Reshaping a nanobody against UPF0102 protein BWY60_00855

An arginine near the end of the chain, in a loop just beyond a strand, marked this site on UPF0102 protein BWY60_00855 from the Terrabacteria group. Nearby lay a helix bearing a tyrosine and two acidic residues. The binder was a 126-residue nanobody. Nothing here was measured: structures and binding effects alike were computational predictions.

Target sequence: MKTSAKLLGTIGEQKSCDYLTEDGYEILEKNYRCKFGEIDIIAKKGGLIIFIEVKTRSKNNFCEPEESVNDFKIRHIRNCANYYIQQKELGDYEFNFDVISIIVKDKTMSLKHFRNCNI

Starting nanobody: QVQLVESGGGLVQPGGSLRLSCAASGSTFSNTSRGWYRQAPGKQRELVAHIDPRGDTSYADSVKGRFTISRDNAKNTVYLQMNSLKPEDTAVYYCNERPVDYRGDIWTVILGSNSWGQGTQVTVSS

Modelled complex:
């Protein structure tokens, strides 16, 4: 039975937040929007803040999630992150851009967390 | 099957110290993320401290500077050193473990694979 892309995306974002919380992150924002775009998840762990793109797929035989982020989207994510950092006065933190890929296969879910992607 | 056993809880006066231990059996310590969580009566369970397979640590703001998480791979044990204890630290403390298949900058986990201990009571009062 096929799950709709919208429902799959919502499930993927929630599972990503659960994973991050259980892995010691504090979730700062979900679906943050500003004039430059949207960031799926913003989270903090120690002195590091990460800006996360979430991809959810029912198959693992296509391109990797980081390969589907084009130059236009990269600029918007970066501009949106810079705006967030300025508005929240987070200049003392280090920052990474991460991708989380949720793969559903044979009634199991696995998660790949690509840390420190060059976005 | 992973079994987690917490120890070291008890009653302590404000300003005192305790060291919690969480021994794991049935798993390899180097392939896991480990954490301490706490739950006070009527409150949700909250993260206290976490250590990942690389040894990177993180802490809740309320305990930063007072608590230190560490791990001893030879003993499959994770510790929580708690200093300068306050009444607000009173809670049941739980450890957890999650298997992580980690390769470079890629974490791979099976969702729902966490294991939790039974908890140990920490009470800070005069």
């Amino acid at each position: 039975m096929k799950t709709s892309a919208k429902l799959l995306g919502t499930i993927g974002e929630q599972k990503s937040c659960d994973y991050l919380t259980e892995d010691g992150y504090e979730i700062l924002e979900k679906n943050y929007r500003c004039k430059f775009g949207e960031i799926d998840i913003i989270a903090k762990k120690g002195g590091l803040i990460i800006f996360i793109e979430v991809k959810t797929r029912s198959k693992n035989n296509f391109c990797e999630p980081e390969e589907s982020v084009n130059d236009f989207k990269i600029r918007h994510i970066r501009n949106c992150a810079n705006y967030y950092i300025q508005q929240k006065e987070l200049g003392d933190y280090e920052f990474n851009f991460d991708v989380i890929s949720i793969i559903v296969k044979d009634k199991t879910m696995s998660l790949k967390h690509f840390r420190n992607c060059n976005i | 099957q992973v079994q987690l056993v917490e120890s070291g809880g008890g009653l302590v006066q404000p300003g005192g110290s305790l060291r919690l231990s969480c021994a794991a059996s049935g798993s390899t310590f180097s392939n896991t993320s480990r954490g301490w969580y706490r739950q006070a009566p009527g409150k949700q369970r909250e993260l206290v401290a976490h250590i990942d397979p690389r040894g990177d640590t993180s802490y809740a703001d309320s305990v930063k500077g007072r608590f230190t998480i560490s791990r001893d791979n030879a003993k499959n044990t994770v510790y929580l050193q708690m200093n300068s204890l306050k009444p607000e630290d009173t809670a049941v403390y739980y450890c957890n473990e999650r298997p992580v298949d980690y390769r470079g900058d890629i974490w791979t986990v099976i969702l729902g694979s966490n294991s939790w201990g039974q908890g140990t009571q920490v009470t800070v009062s005069s």

Numbering runs sequentially along each chain, without an antibody scheme. In the starting model, the nanobody's CDR3 paired through its backbone with the target's M109 to R115 stretch, while CDR1, CDR2 and framework residues met the helix end around target E22, D23 and G24. Each design made one or two swaps in the parent, meaning the best nanobody so far, and was compared with it.

1. W107R, in CDR3, was predicted to come out behind the parent. The tryptophan had shared a backbone hydrogen bond with target H113 and rested against target R115. Arginine kept that bond, touched target Y19 and formed a salt bridge with target D23, but it lost the packing on R115 and brought positive charge close to both that residue and target K45. Repulsion and lost packing probably outweighed the new bridge.

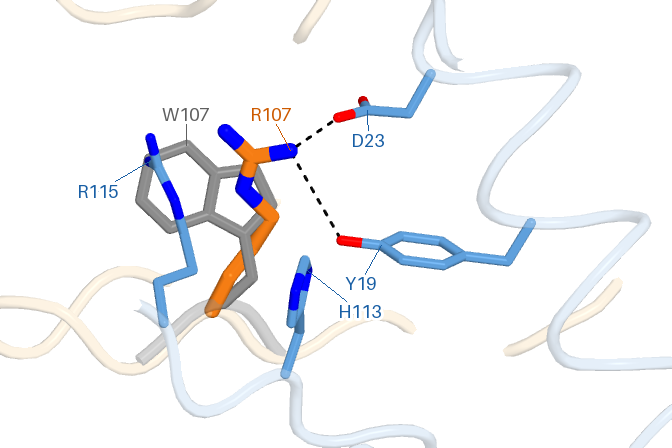
W107R with target Y19, D23, H113 and R115; in the close-ups, old side chains are gray, new ones orange and target residues blue. These views use one predicted model apiece and draw its polar contacts as dashes; the text counts only contacts that most of the models share.

2. V109I with L111N, both in CDR3, was a large step backward in predicted binding. Nanobody V109 had lain against target Y19 and L111, and nanobody L111 against target K15, M109 and L111, each also pairing with the target backbone. The new design could not be placed reliably. A polar amide seemed ill suited to this largely hydrophobic patch, though the pair alone could not assign blame.

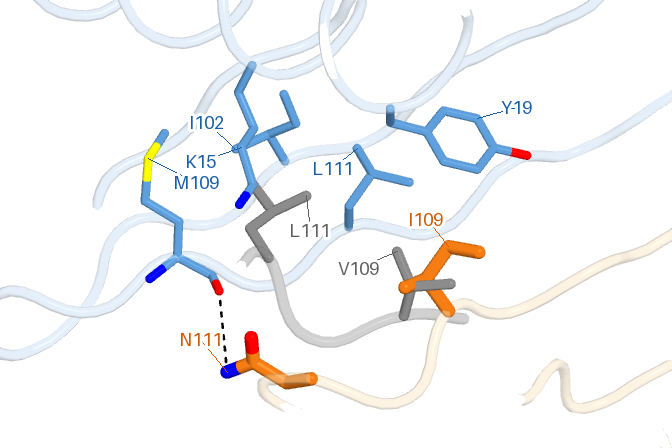
V109I and L111N beside target K15, Y19, M109 and L111.

3. The computed effect of S33V in CDR1 with D52G in CDR2 was strongly negative. The serine had hydrogen-bonded to target D23, and the aspartate had only grazed target R115. Valine offered no hydroxyl and glycine no charge to complement the arginine. Either loss might have mattered, and no dependable bound structure emerged to distinguish them.

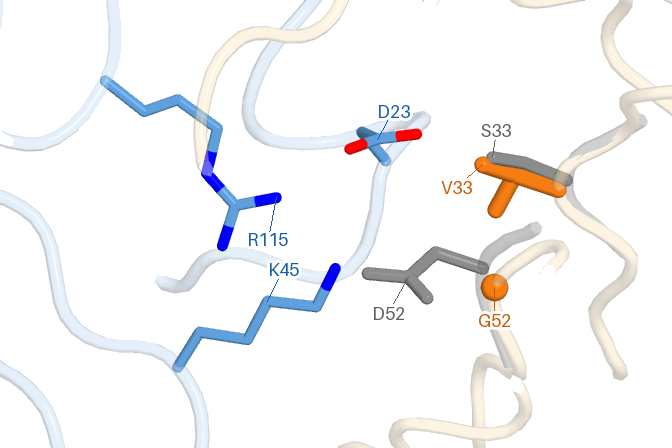
S33V and D52G overlaid on the parent's pose, with target D23, K45 and R115.

4. R98L, in CDR3, was expected to fall far behind the parent. The arginine had leaned on target E22, formed a salt bridge with it and hydrogen-bonded to the backbone of target Y19. Leucine could supply neither polar interaction, and the model no longer settled on a binding position. This acidic end of the helix apparently needed a positive partner.

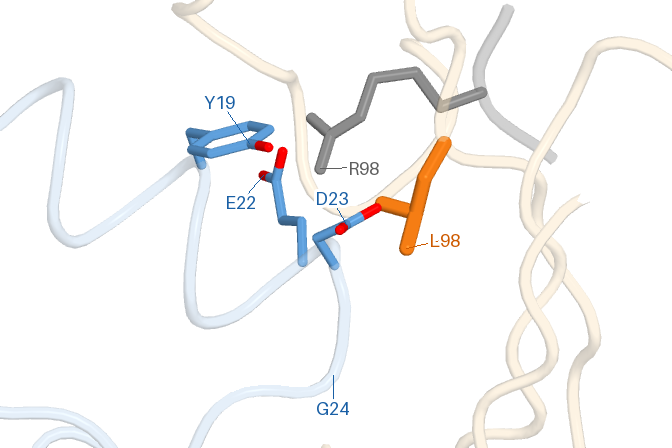
R98L overlaid on the parent's pose, with target Y19, E22 and D23.

5. In terms of predicted binding, L111N alone was a major setback. Without the leucine nestled among target K15, M109 and L111, the complex became uncertain. Asparagine is similar in size but costly to bury without hydrogen-bond partners, which suggested that hydrophobic character mattered here. This swap was enough to account for design 2, leaving V109I unjudged.

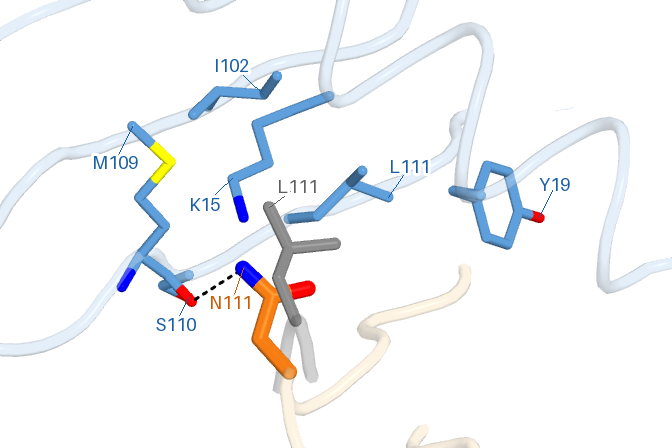
L111N beside target K15, I102, M109 and L111.

6. T108R with N114I, both in CDR3, had a sharply negative effect on modelled binding. The threonine had packed against target K112, and the asparagine had hydrogen-bonded to target E22. Arginine may have been repelled by the lysine, while isoleucine gave up the hydrogen bond. With no trustworthy structure, their contributions could not be separated.

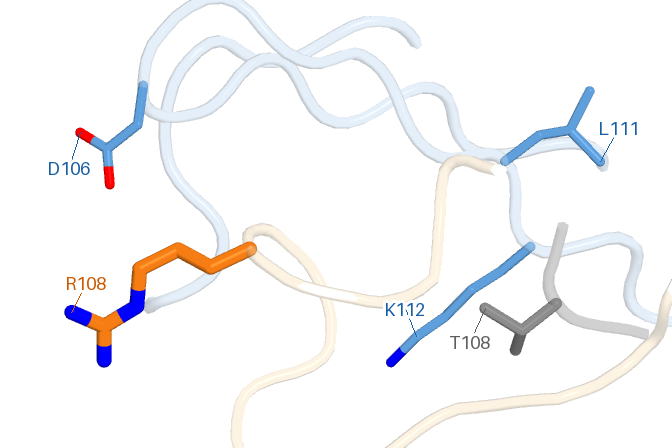
T108R overlaid on the parent's pose, with target D106, L111 and K112.

7. V109L with N114R was predicted to finish well behind the parent. The valine had fitted against target Y19 and L111, and leucine may have been the wrong shape for that space. Arginine could in principle have replaced the asparagine's hydrogen bond to target E22 with a salt bridge, but no convincing complex supported that idea or singled out either swap.

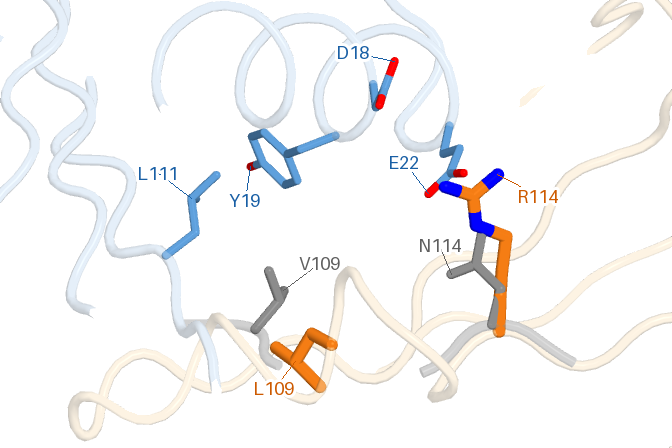
V109L and N114R overlaid on the parent's pose, with target D18, Y19, E22 and L111.

8. For computed binding, R54G in CDR2 with R98G in CDR3 was a long step backward, and the binding position was left unresolved. Removing nanobody R54 took a like charge away from target R115, which might have helped. Removing nanobody R98, however, erased its links to target Y19 and E22. Given design 4, that was the likelier cause.

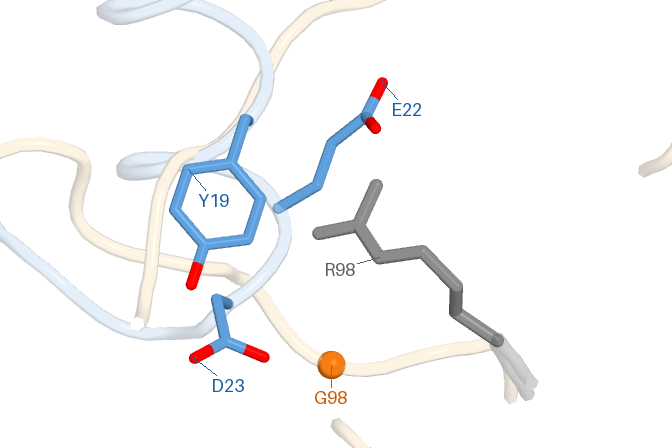
R98G overlaid on the parent's pose, with target Y19, E22 and D23.

9. The predicted effect of W107Y was positive. Tyrosine preserved the tryptophan's backbone bond to target H113 and its packing on target R115, and added a hydrogen bond to that arginine. Elsewhere, nanobody R98 stopped packing on target E22 but gained a salt bridge with target D23. An uncharged ring with a hydroxyl seemed to suit R115 better than either tryptophan or arginine. This design became the parent.

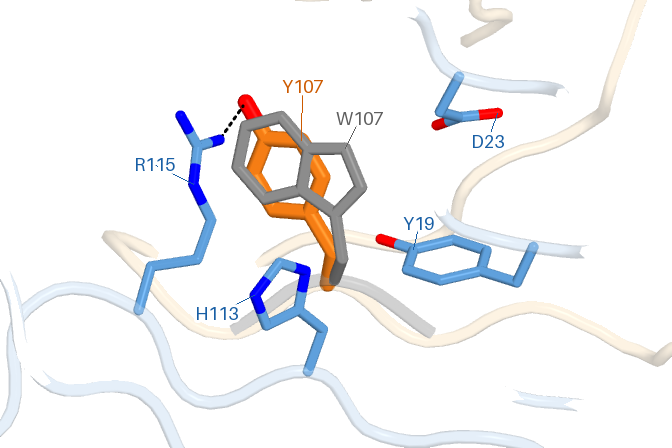
W107Y beside target Y19, D23, H113 and R115.

10. V109Y was expected to trail the new parent by a wide margin. Tyrosine retained the contact with target Y19 and the backbone bond to target L111, but lost the valine's packing on that leucine. Nanobody R98 regained packing on target E22, while framework D61 came near the like-charged target E26. The ring was probably too large to sit snugly, although these modest changes did not fully explain so large a drop.

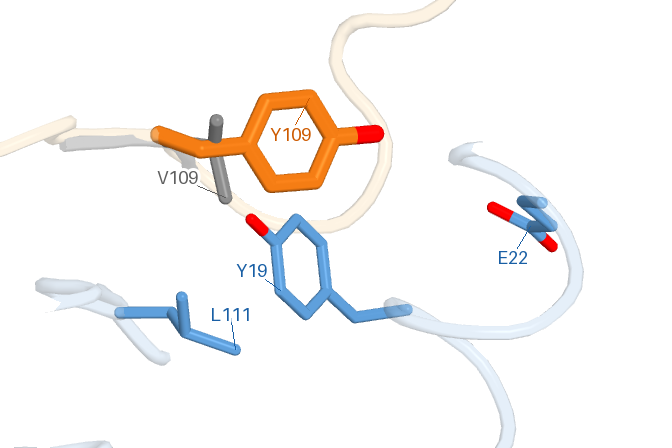
V109Y beside target Y19, E22 and L111.

11. In predicted binding, H50L in CDR2 with L111W in CDR3 was a severe decline, with no credible bound arrangement. The histidine had covered target D23 and G24 and hydrogen-bonded to target K45 and the D23 backbone, bonds a leucine side chain cannot make. Tryptophan may also have overfilled the leucine's place against target K15, M109 and L111. Neither swap was tested alone.

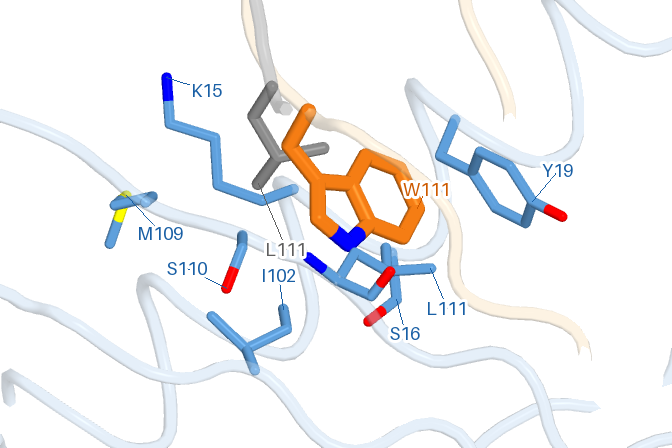
L111W overlaid on the parent's pose, with target K15, Y19, M109 and L111.

12. D52N had a strongly negative computed effect. In this parent, the CDR2 aspartate formed a salt bridge with target R115. Asparagine kept nearly the same shape without the charge, and the nanobody could no longer be positioned with confidence. The negative charge therefore appeared important, which also fitted the result with glycine in design 3.

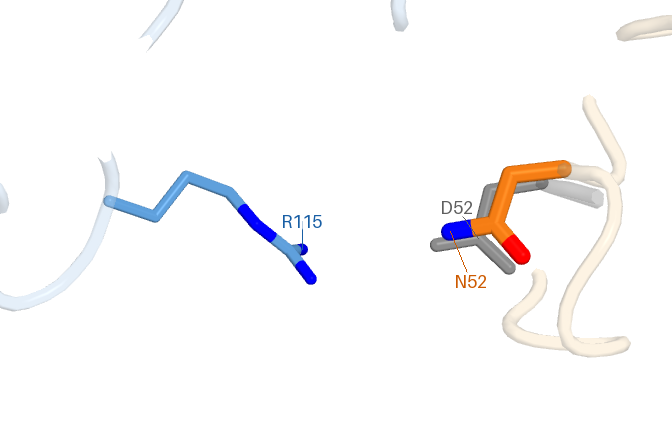
D52N beside target R115.

13. S33L was predicted to land far behind the parent. The serine by now made only glancing contact with target D23, and leucine did the same. The losses lay in CDR2, where nanobody D52 gave up its salt bridge with target R115 and nanobody S58 its contact with target K45. Extra bulk in CDR1 may have disturbed the neighboring loop.

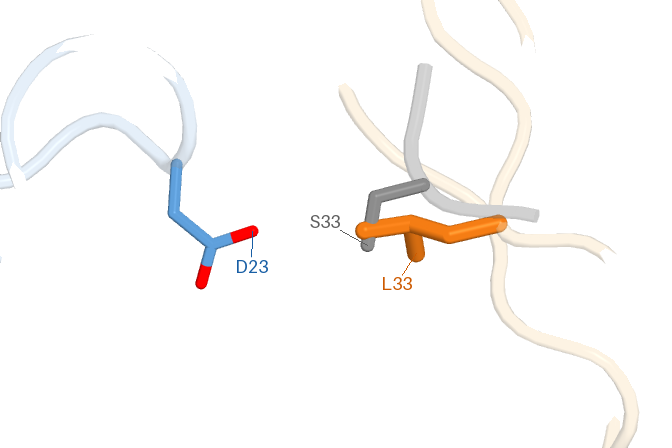
S33L beside target D23.

14. D105E, in CDR3, was neither a gain nor a loss in modelled binding. Like aspartate, glutamate packed on target R115 and shared a backbone hydrogen bond with it, and its longer reach added a salt bridge. The contacts did not explain why this brought no benefit, though an exposed ion pair often repays little more than the cost of shedding water. The parent kept D105.

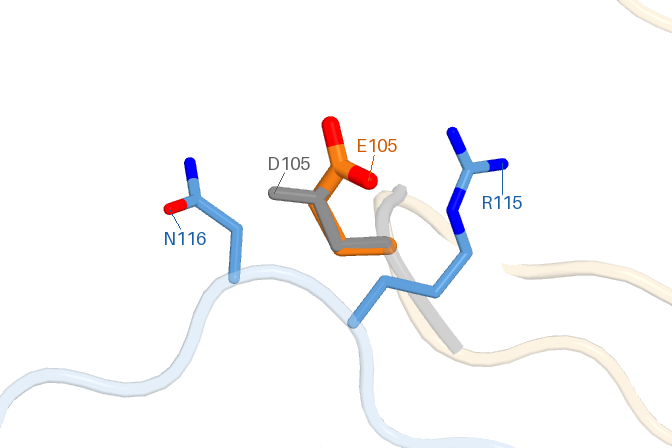
D105E beside target R115 and N116.

15. The expected effect of S58Y in CDR2 with L111E in CDR3 was heavily negative, and the complex was poorly defined. Tyrosine put a large ring where serine had touched target K45. Glutamate put a charge where leucine had packed on target K15, M109 and L111. Despite the nearby lysine, losing that hydrophobic packing was a plausible cause, as with L111N, but S58Y could have contributed.

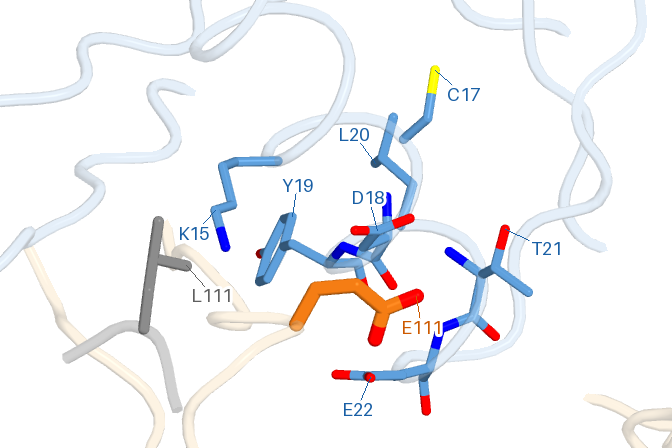
L111E overlaid on the parent's pose, with target K15, D18, Y19 and E22.

16. R98F with I110V, both in CDR3, was predicted to come out far behind the parent. The arginine had rested on target Y19 and bridged to both target E22 and D23, while the isoleucine had touched target S110. No stable placement was found. Phenylalanine, like leucine and glycine before it, offered the acids no charge, making it a stronger suspect than the small trim to valine.

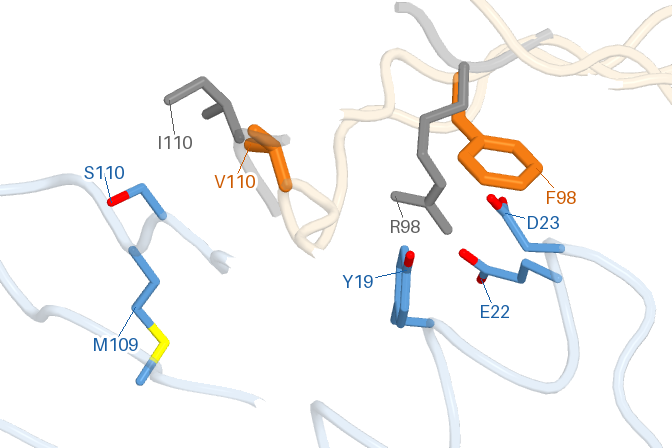
R98F and I110V overlaid on the parent's pose, with target Y19, E22, D23 and S110.

17. In terms of predicted binding, S33G with N114I was an improvement. Glycine made no lasting target contact where serine had brushed target D23, and isoleucine packed on target E22, which asparagine had scarcely reached in this parent. Nanobody R98 lost its packing on target Y19, and nanobody I110 its contact with target S110. Extra room at position 33 or contact with the glutamate's nonpolar stem could have helped, but neither swap was isolated. The result also cast suspicion on T108R in design 6. Both swaps were kept.

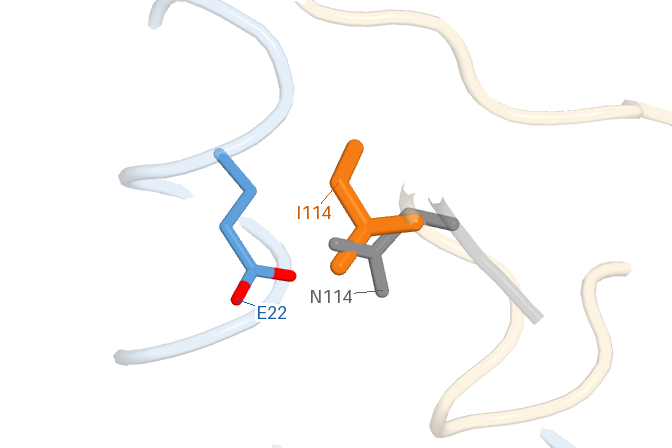
N114I beside target E22.

Design 17 was the best overall, carrying S33G, W107Y and N114I. Its interface was modelled with confidence, and it was predicted to bind far better than the starting nanobody.

Final nanobody: QVQLVESGGGLVQPGGSLRLSCAASGSTFSNTGRGWYRQAPGKQRELVAHIDPRGDTSYADSVKGRFTISRDNAKNTVYLQMNSLKPEDTAVYYCNERPVDYRGDIYTVILGSISWGQGTQVTVSS

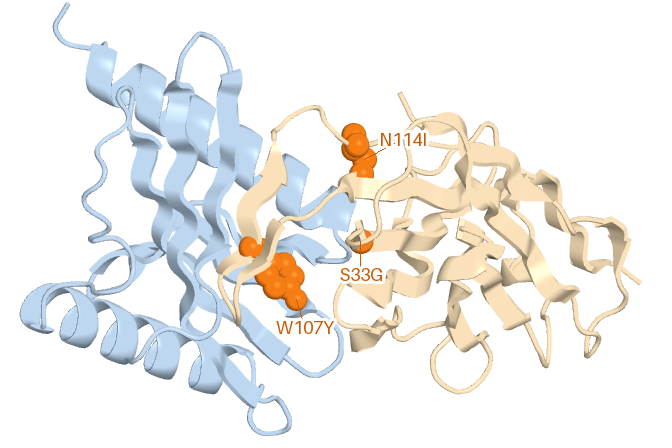
The final complex, with the target pale blue, the nanobody pale orange and side chains that differ from the start as orange spheres.

The predictions favored a CDR3 that paired with the target backbone at M109, L111, H113 and R115. Along it, nanobody V109 and L111 supplied compact hydrophobic side chains for the patch around target Y19, M109 and L111. Target R115 was best served by tyrosine at nanobody position 107 and a negative charge at 52, while either acid worked at 105.

At the helix end, the models favored arginine at nanobody position 98 for target E22 and D23, and glycine at 33 combined with isoleucine at 114. Nanobody Y37, L47 and H50 completed the contact around target E22 to G24, though none was varied alone. The changes to avoid, on these predictions, were removing the charge at nanobody position 52 or 98, adding a positive charge at 107, putting a polar side chain at 111, and adding bulk at 33 or 109.